Designing a nanobody against the immunity protein Imm1

The target is the immunity protein Imm1 from Actinokineospora alba, and the sequence used here may be a single domain of it. The site in question spans several strands and neighbouring loops.

Target sequence: MHVLTTTAPFGATLRTTDGGGVASELVVGIHDNRGALYYSDDTGSWYTHGPTPDDHGPVYAEVDFPDHSEIPAADIRAALTEYVHKQARPIGVTWKQDPFAG

Starting nanobody: EVQLVESGGGLVQAGDSLRLSCTASGRTDEIYIMAWFRQAPGKEREFVSVIRLRRGRTDYADSVRGRFSISADSAKNTVYLQMNSLKPEDTAVYYCAVVNGPVITQSEYLKRVAHWGQGTQVTVSS

The two are predicted to dock like this:
């Protein structure tokens, strides 16, 4: 996906729907070779948990993420593909619980 | 747990200014987005303004753009809403809110509110 490899920051929201409306949501932020994800459904919400120790709450095109949310862009692309196909929280990345879940 | 306390509401005349404050306490270390909403009698709660605390970016509903200004003092865990050139249609209960999760479009802020304040009444007489 060309836009996911650009040097400009990018953000987007993807959603799944069912007969009751929005069933799940995946918000992506990406810049260069790094980015972060947020996932939510009726069972909870999560952010990606990344290995970068110097990650200071990454922001991509006005999309804010908690500290240590940043992961490689390749993992984001794989997670997006998984989400579109499975309509569920991607399992190919590490997640941490949303601190304000509830 | 997060608690939000609004203050600064009151009765003013059209054309007057008023400044609202909202102080956050509790688990404030993960608060990134704070917003103001309002609810007029018989209407649904509507978005007014938002501030994204990490970079200080702000946004406003079209109905208040140019008249209202949102700001923050992160040292005090406080956000402010400066309301200038008030109109009778600004009469509402104003609510401070913490918004959870990344929000791209203005229409999504209400859905993403994680915590609400109790509200402060603003009444603008003509």
């Amino acid at each position: 996906m060309h836009v996911l490899t650009t040097t400009a920051p990018f953000g987007a929201t993807l959603r799944t729907t069912d007969g009751g409306g929005v069933a799940s949501e995946l918000v992506v932020g990406i810049h260069d070779n790094r980015g972060a994800l947020y996932y939510s459904d009726d069972t909870g919400s999560w952010y990606t948990h990344g290995p970068t120790p110097d990650d200071h709450g990454p922001v991509y095109a006005e999309v804010d993420f908690p500290d240590h949310s940043e992961i490689p862009a390749a993992d984001i692309r794989a997670a997006l593909t998984e989400y579109v196909h499975k309509q569920a929280r991607p399992i190919g990345v590490t997640w941490k619980q949303d601190p304000f879940a509830g | 747990e997060v608690q939000l306390v609004e203050s600064g509401g009151g009765l003013v005349q059209a054309g007057d200014s008023l400044r609202l404050s909202c102080t956050a306490s509790g688990r404030t270390d993960e608060i990134y987005i704070m917003a103001w909403f309002r609810q007029a009698p018989g209407k649904e709660r509507e978005f007014v303004s938002v501030i994204r605390l990490r970079r200080g970016r702000t946004d406003y509903a079209d109905s208040v753009r140019g008249r209202f200004s949102i700001s923050a003092d992160s040292a005090k865990n406080t956000v402010y809403l400066q309301m200038n050139s008030l109109k009778p249609e600004d009469t509402a209960v104003y609510y401070c809110a913490v918004v959870n999760g990344p929000v791209i479009t203005q229409s999504e802020y209400l859905k993403r509110v994680a915590h609400w304040g109790q509200g402060t009444q603003v009444t603008v007489s003509s």

Residues are numbered sequentially along each chain, with no antibody numbering scheme. All mutations are in the nanobody, and each variant is compared with the parent sequence, meaning the best design so far. Every structure and every effect on binding comes from a prediction model, with nothing measured. The starting nanobody has no reliably modelled position on the target.

Q: What do E30V in CDR1 and R112K in CDR3 do together?

A: Predicted binding is essentially unchanged, so the parent sequence stays. Val30 rests against target Pro99 and Phe100, and Lys112 forms a salt bridge with target Glu25. Both pairings make chemical sense, yet they bring no clear gain.

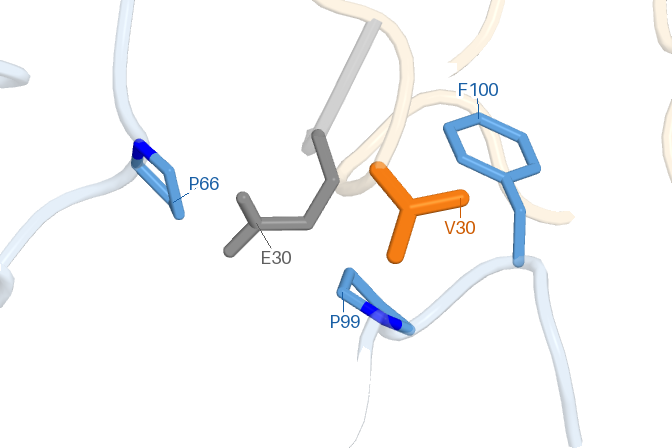
E30V near target Pro66, Pro99 and Phe100, with the old side chain in gray, the new one in orange and target residues in blue. Dashes in these pictures mark polar contacts in a single prediction; only those that persist from model to model count as bonds in the text.

Q: What about reversing the charge in CDR1 with E30K?

A: Predicted affinity stays about level, and the mutation is not kept. Neither the glutamate nor the lysine version docks convincingly, so contacts cannot tell us which charge suits this position.

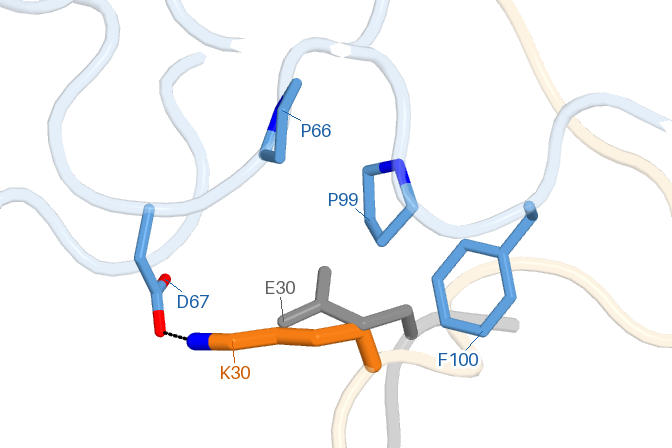
E30K near target Pro66, Asp67, Pro99 and Phe100.

Q: How does I104L in CDR3 compare?

A: The modelled interaction is much the same. Leucine keeps the size and hydrophobicity of isoleucine and only moves its branch point. The nanobody's placement remains uncertain, and the parent sequence stands.

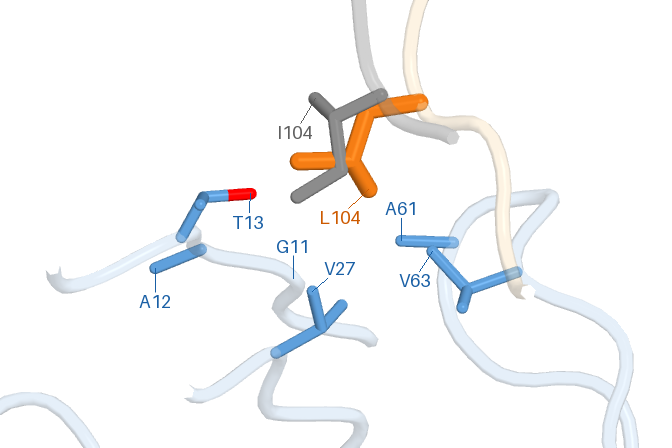
I104L near target Ala12, Thr13, Val27 and Val63.

Q: What happens with R52Y in CDR2 and P102I in CDR3?

A: This variant underperforms in silico and is dropped. It trades a positive charge for an aromatic ring and removes a proline's constraint on the backbone. With no trustworthy complex before or after, the cause is unclear.

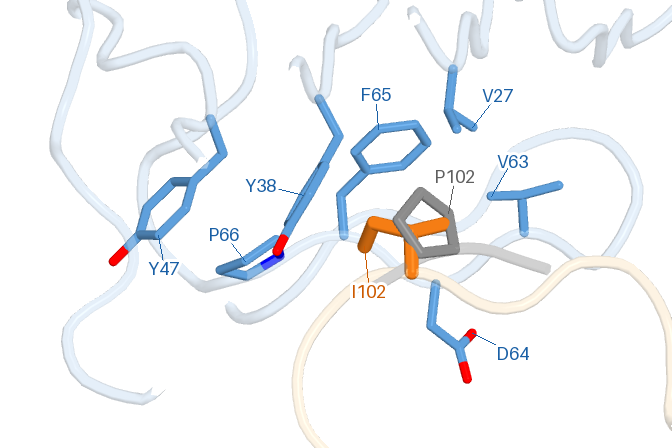
P102I near target Val27, Tyr38, Val63 and Phe65.

Q: What if E30P in CDR1 accompanies I104L in CDR3?

A: Predicted binding hardly moves, and neither mutation is kept. Proline removes a negative charge and restricts the CDR1 backbone, but the model still finds no dependable way to seat the nanobody.

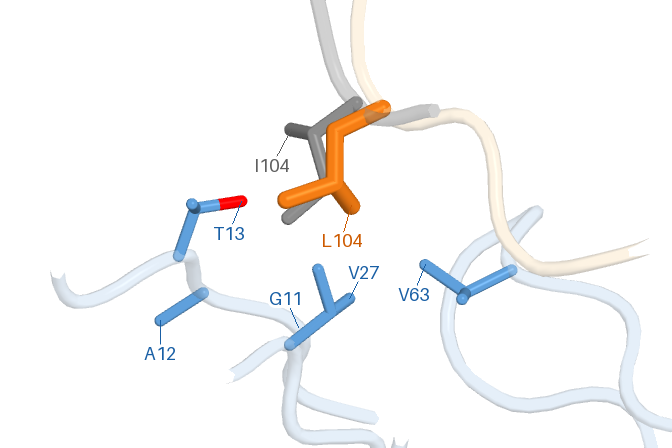
I104L near target Gly11, Ala12, Val27 and Val63.

Q: How does CDR2 respond to R54I and R57T?

A: Predicted affinity is lower, and the parent sequence is retained. Both mutations replace long, positive side chains with short, neutral ones. That could matter on a target rich in acidic residues, though the docking is too uncertain to show it.

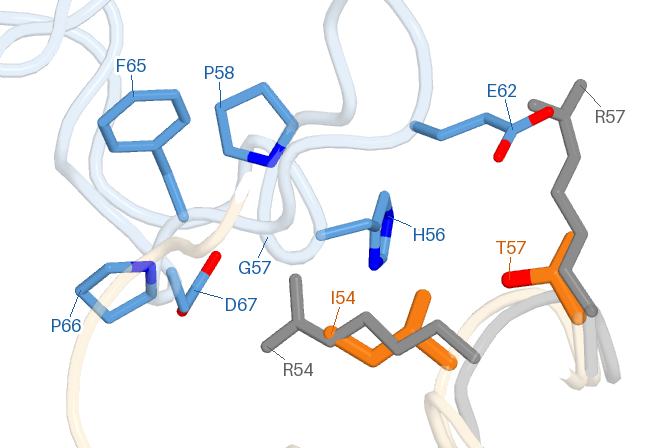
R54I and R57T near target His56, Gly57, Glu62 and Asp67.

Q: What comes of the aromatic pair E30F in CDR1 and R55W in CDR2?

A: The pair is expected to reduce affinity and is discarded. Large rings can bury plenty of surface, but these produce no well-defined interface, so no contact explains the loss.

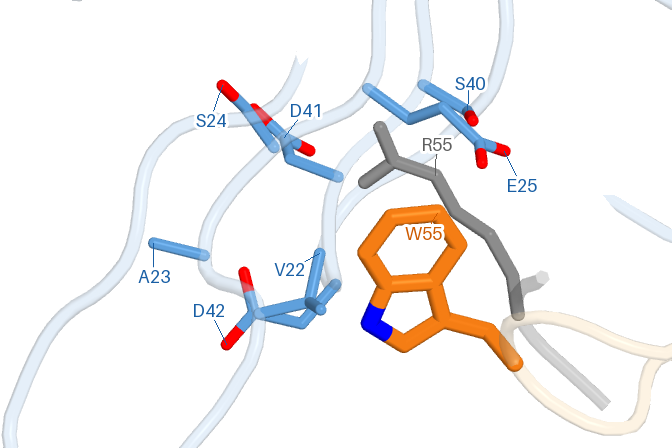
R55W near target Ser24, Glu25, Asp41 and Asp42, with the old binder laid onto the new pose.

Q: What follows from K111R and R112K, neighbours in CDR3?

A: Predicted binding is greatly improved, and this variant becomes the parent sequence. The nanobody now has a defined position, with Arg111 and Lys112 both forming salt bridges to target Glu25. Arg111 also lies near the like charge of target Arg15.

Arginine's broad, flat charged group may reach the carboxylate better than lysine does. R112K brought no gain alongside E30V, which hints that K111R matters, but neither is tested alone.

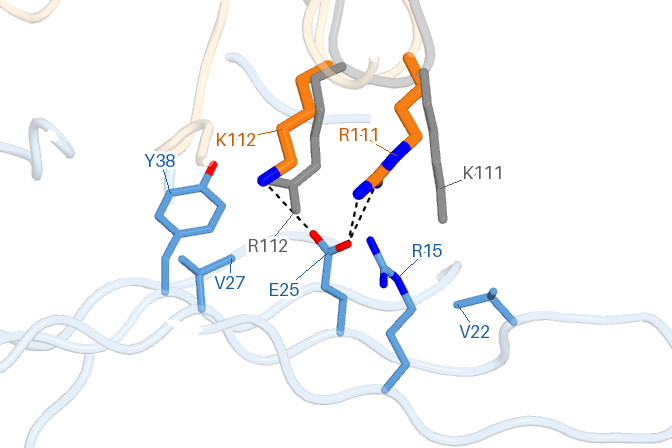
K111R and R112K near target Arg15, Glu25, Val27 and Tyr38.

Q: What is the effect of Y32F in CDR1 with V103I in CDR3?

A: The modelled interaction gets much weaker, and both are rejected. In the parent sequence, Tyr32 lies against target Asp64, Phe65 and Pro66, while Val103 just grazes target Val63. Removing a hydroxyl and adding one carbon look modest, yet the defined binding position disappears. Either mutation could be responsible.

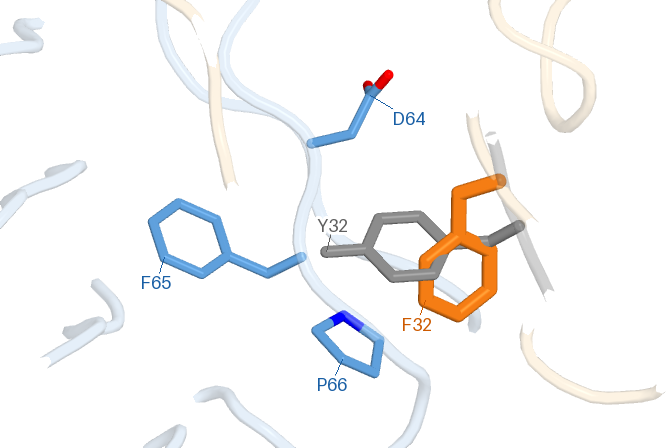
Y32F near target Asp64, Phe65 and Pro66.

Q: And Y32K in CDR1 with R55S in CDR2?

A: Predicted binding is reduced, so the parent sequence stays. Lys32 makes no lasting contact in place of the tyrosine ring. Arg55 had hydrogen bonded to the backbone of target Gly57 and leaned on target Val59, whereas Ser55 bonds to target Asp64.

Elsewhere, nanobody Glu108 gains a hydrogen bond to target Thr13, and nanobody Glu30 loses its salt bridge to target Lys96. The new polar contacts apparently fail to repay the losses.

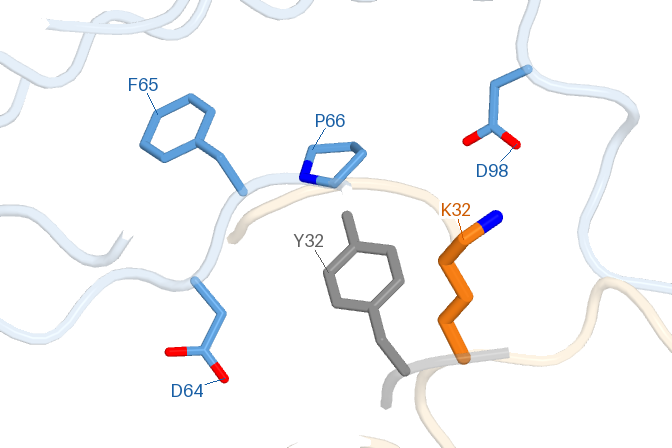
Y32K near target Asp64, Phe65, Pro66 and Asp98.

Q: How do R57Y in CDR2 and V103W in CDR3 fare?

A: Predicted affinity is far lower, and the variant is set aside. Arg57 had formed a salt bridge with target Asp64, besides lying along target Glu62 and hydrogen bonding to its backbone. Tyrosine cannot supply that charge, and tryptophan may be too large where Val103 brushed target Val63. The model no longer places the nanobody with any certainty.

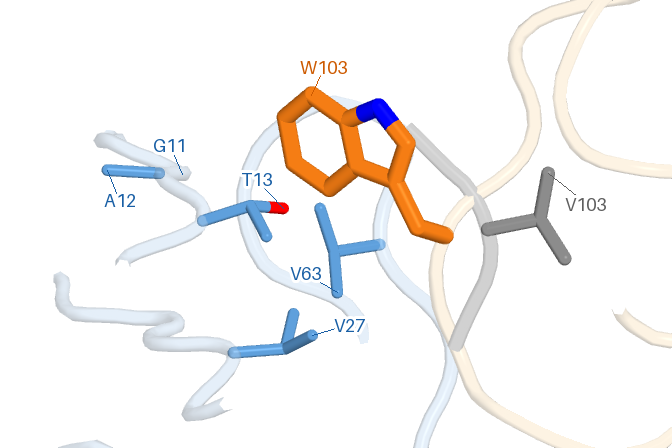
V103W near target Ala12, Thr13, Val27 and Val63.

Q: What does I104F alone do in CDR3?

A: It underperforms in silico and is not kept. Ile104 sits against target Gly11, Ala12, Thr13, Val27 and Val63. Phe104 leaves target Ala12 and Thr13 and reaches target Val28 and Phe65, while nanobody Tyr32 loses its own contact with that phenylalanine. The larger side chain seems to disturb the fit nearby, despite suiting the hydrophobic surroundings chemically.

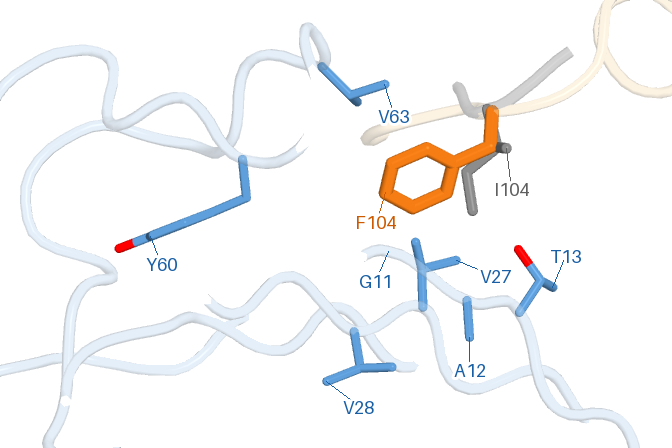
I104F near target Ala12, Val27, Val28 and Val63.

Q: What results from I33R in CDR1 and R52N in CDR2?

A: The pair is expected to enhance affinity, and both mutations enter the parent sequence. Ile33 had no consistent contact, and Arg33 only skims target Asp64. Asn52 gives up the arginine's salt bridge with target Asp64, but hydrogen bonds to that residue and to the backbone of target Gly57.

The neighbours adjust too. Nanobody Tyr32 gains a hydrogen bond to the backbone of target Asp64, and nanobody Arg54 meets target Gly57. Nanobody Arg57 stops lying against target Glu62 and takes over target Val59 from nanobody Arg55. A compact amide may let the loops settle better, though the credit belongs to the pair.

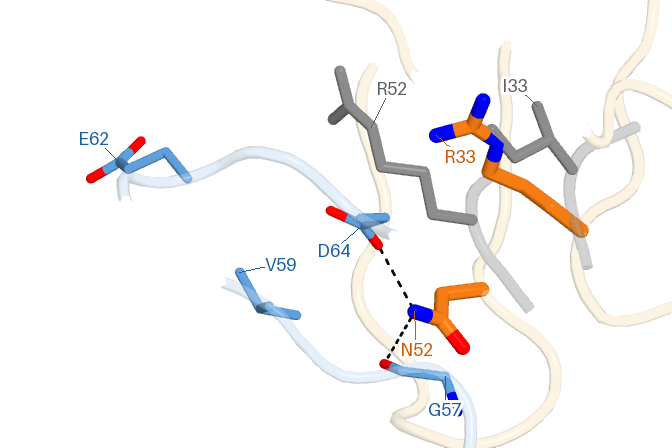
R52N and I33R near target Gly57, Val59, Glu62 and Asp64.

Q: What happens when R57T in CDR2 joins A114Y in CDR3?

A: Predicted binding falls sharply, and the parent sequence is retained. Thr57 only brushes target Asp64, losing the salt bridge there and the hydrogen bond to the backbone of target Glu62. Tyr114 keeps the alanine's contact with target Phe100, reaches target Ala101 and hydrogen bonds to target Tyr38.

Nanobody Tyr32, meanwhile, loses its backbone partner at target Asp64 and its contact with target Phe65. These losses around the acidic loop probably outweigh the additions.

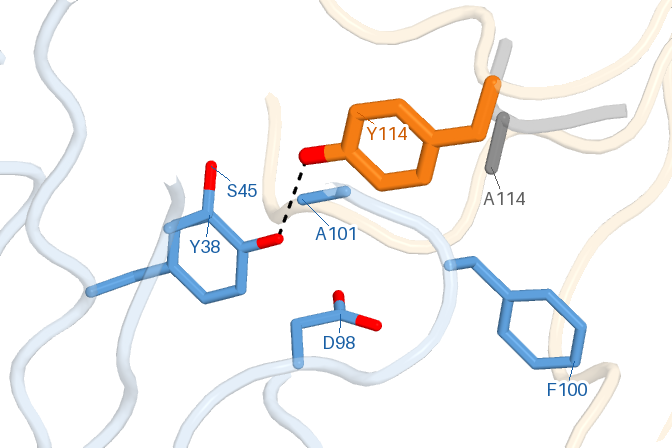
A114Y near target Tyr38, Asp98, Phe100 and Ala101.

Q: What about R55I in CDR2 with P102A in CDR3?

A: The modelled interaction weakens greatly, so neither is adopted. Arg55 had a salt bridge to target Asp55 and hydrogen bonds to the backbone of target His56 and Gly57. An isoleucine side chain can make none of these, and Ile55 only grazes the loop.

Ala102 still meets target Val27, Tyr38 and Phe65, as proline did, though it may hold CDR3 less rigidly. Nanobody Tyr32 also loses its hydrogen bond to the backbone of target Asp64.

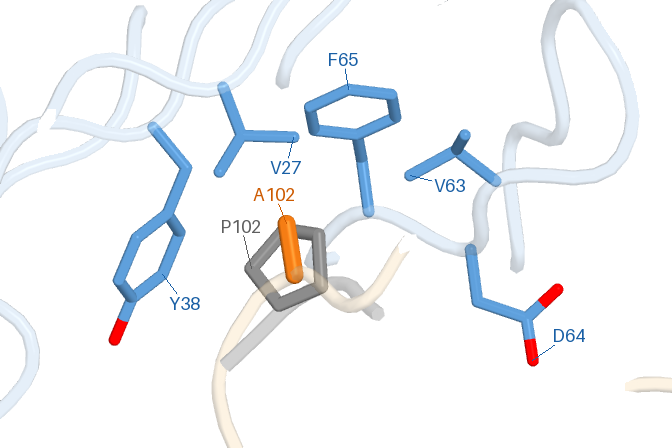
P102A near target Val27, Tyr38, Val63 and Phe65.

Q: What does I104V alone do in CDR3?

A: It outperforms the parent sequence in silico and is carried forward. Ile104 touched target Gly11, Ala12 and Val27, whereas Val104 rests only on target Ala12. Contacts alone do not explain the gain. Since phenylalanine fared worse and the isoleucine-sized leucine made no difference earlier, a smaller side chain may let CDR3 sit more comfortably.

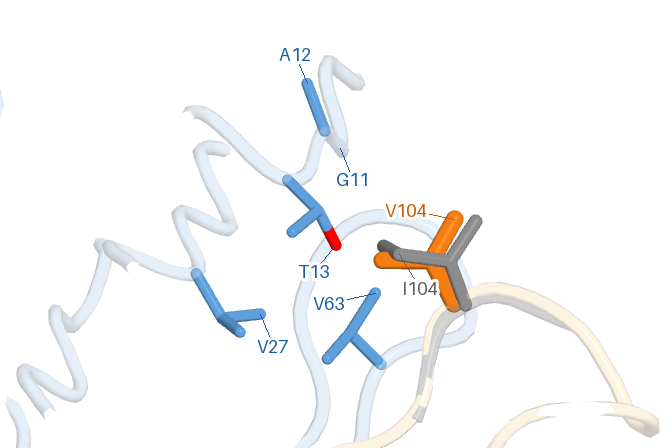
I104V near target Gly11, Ala12, Thr13 and Val27.

Q: How do Y32G in CDR1 and P102L in CDR3 affect the complex?

A: Predicted affinity is much lower, and the variant is dropped. Gly32 gives up the tyrosine's hold on target Asp64, Phe65 and Pro66 and just grazes target Phe100. Leu102 keeps target Tyr38 and Phe65 but exchanges target Val27 for Val63.

The whole nanobody shifts. Its Arg33 gains a salt bridge with target Asp64, but its Glu30 loses target Lys96 and Pro99, and its Val2 leaves target Phe100. The original ring and proline plausibly help fix the orientation.

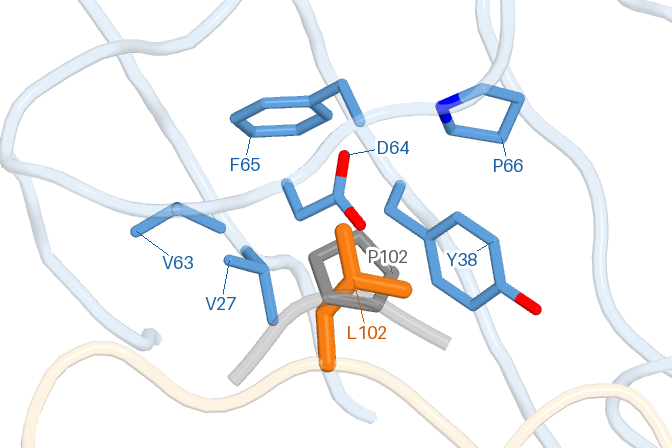
P102L near target Val27, Tyr38, Val63 and Phe65.

Q: What comes of Y32F in CDR1 with N100E in CDR3?

A: Predicted binding is strongly reduced, and the parent sequence stays. Phe32 retains the ring contacts with target Asp64, Phe65 and Pro66 but has no hydroxyl to bond to the backbone there. Like the asparagine, Glu100 lies against target Phe100. It adds a hydrogen bond to target Tyr47, but brings negative charge close to target Asp98.

Nanobody Glu30 also loses its salt bridge to target Lys96, and nanobody Asn52 its bond to target Gly57. Charge repulsion and lost polar contacts may both contribute.

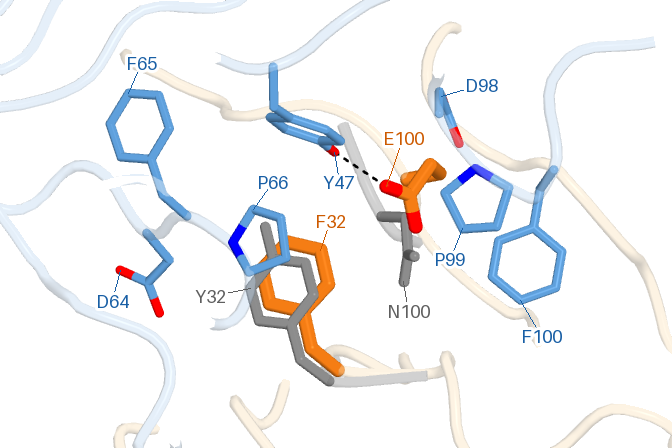
Y32F and N100E near target Tyr47, Asp64, Phe65, Asp98 and Phe100.

The best design overall carries I33R, R52N, I104V, K111R and R112K. Its predicted binding is far better than that of the start, and its interface is modelled with confidence.

Final sequence: EVQLVESGGGLVQAGDSLRLSCTASGRTDEIYRMAWFRQAPGKEREFVSVINLRRGRTDYADSVRGRFSISADSAKNTVYLQMNSLKPEDTAVYYCAVVNGPVVTQSEYLRKVAHWGQGTQVTVSS

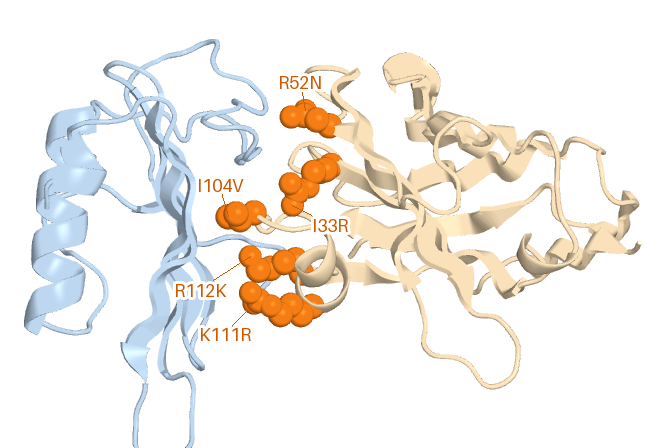
The whole final complex, with the target in pale blue, the nanobody in pale orange and the side chains that differ from the start as orange spheres.

What this target wants, according to the predictions, starts with positive charge and hydrogen bond donors along its acidic loop. They favor nanobody Arg54 facing target Asp67, Arg55 along the backbone of target His56 and Gly57, and Arg57 bridging target Glu62 and Asp64. A compact Asn52 bonds to target Gly57 and Asp64, and is favored together with Arg33. Tyr32 offers both a ring and a hydroxyl to the target's Asp64 to Pro66 stretch.

In CDR3, the predictions favor Pro102 against target Val27, Tyr38 and Phe65, a small hydrophobic Val104 on target Ala12, and Arg111, introduced with Lys112, pairing with target Glu25. Nanobody Val2, Glu30, Ile31, Asn100, Ala114 and His115 surround target Phe100, and Glu30 also pairs with target Lys96.

The predictions argue against bulk at nanobody position 104. Less firmly, because those mutations came in pairs, they disfavor replacing Tyr32, Pro102 or the arginines at 54, 55 and 57, enlarging Val103, and placing an acid near target Asp98.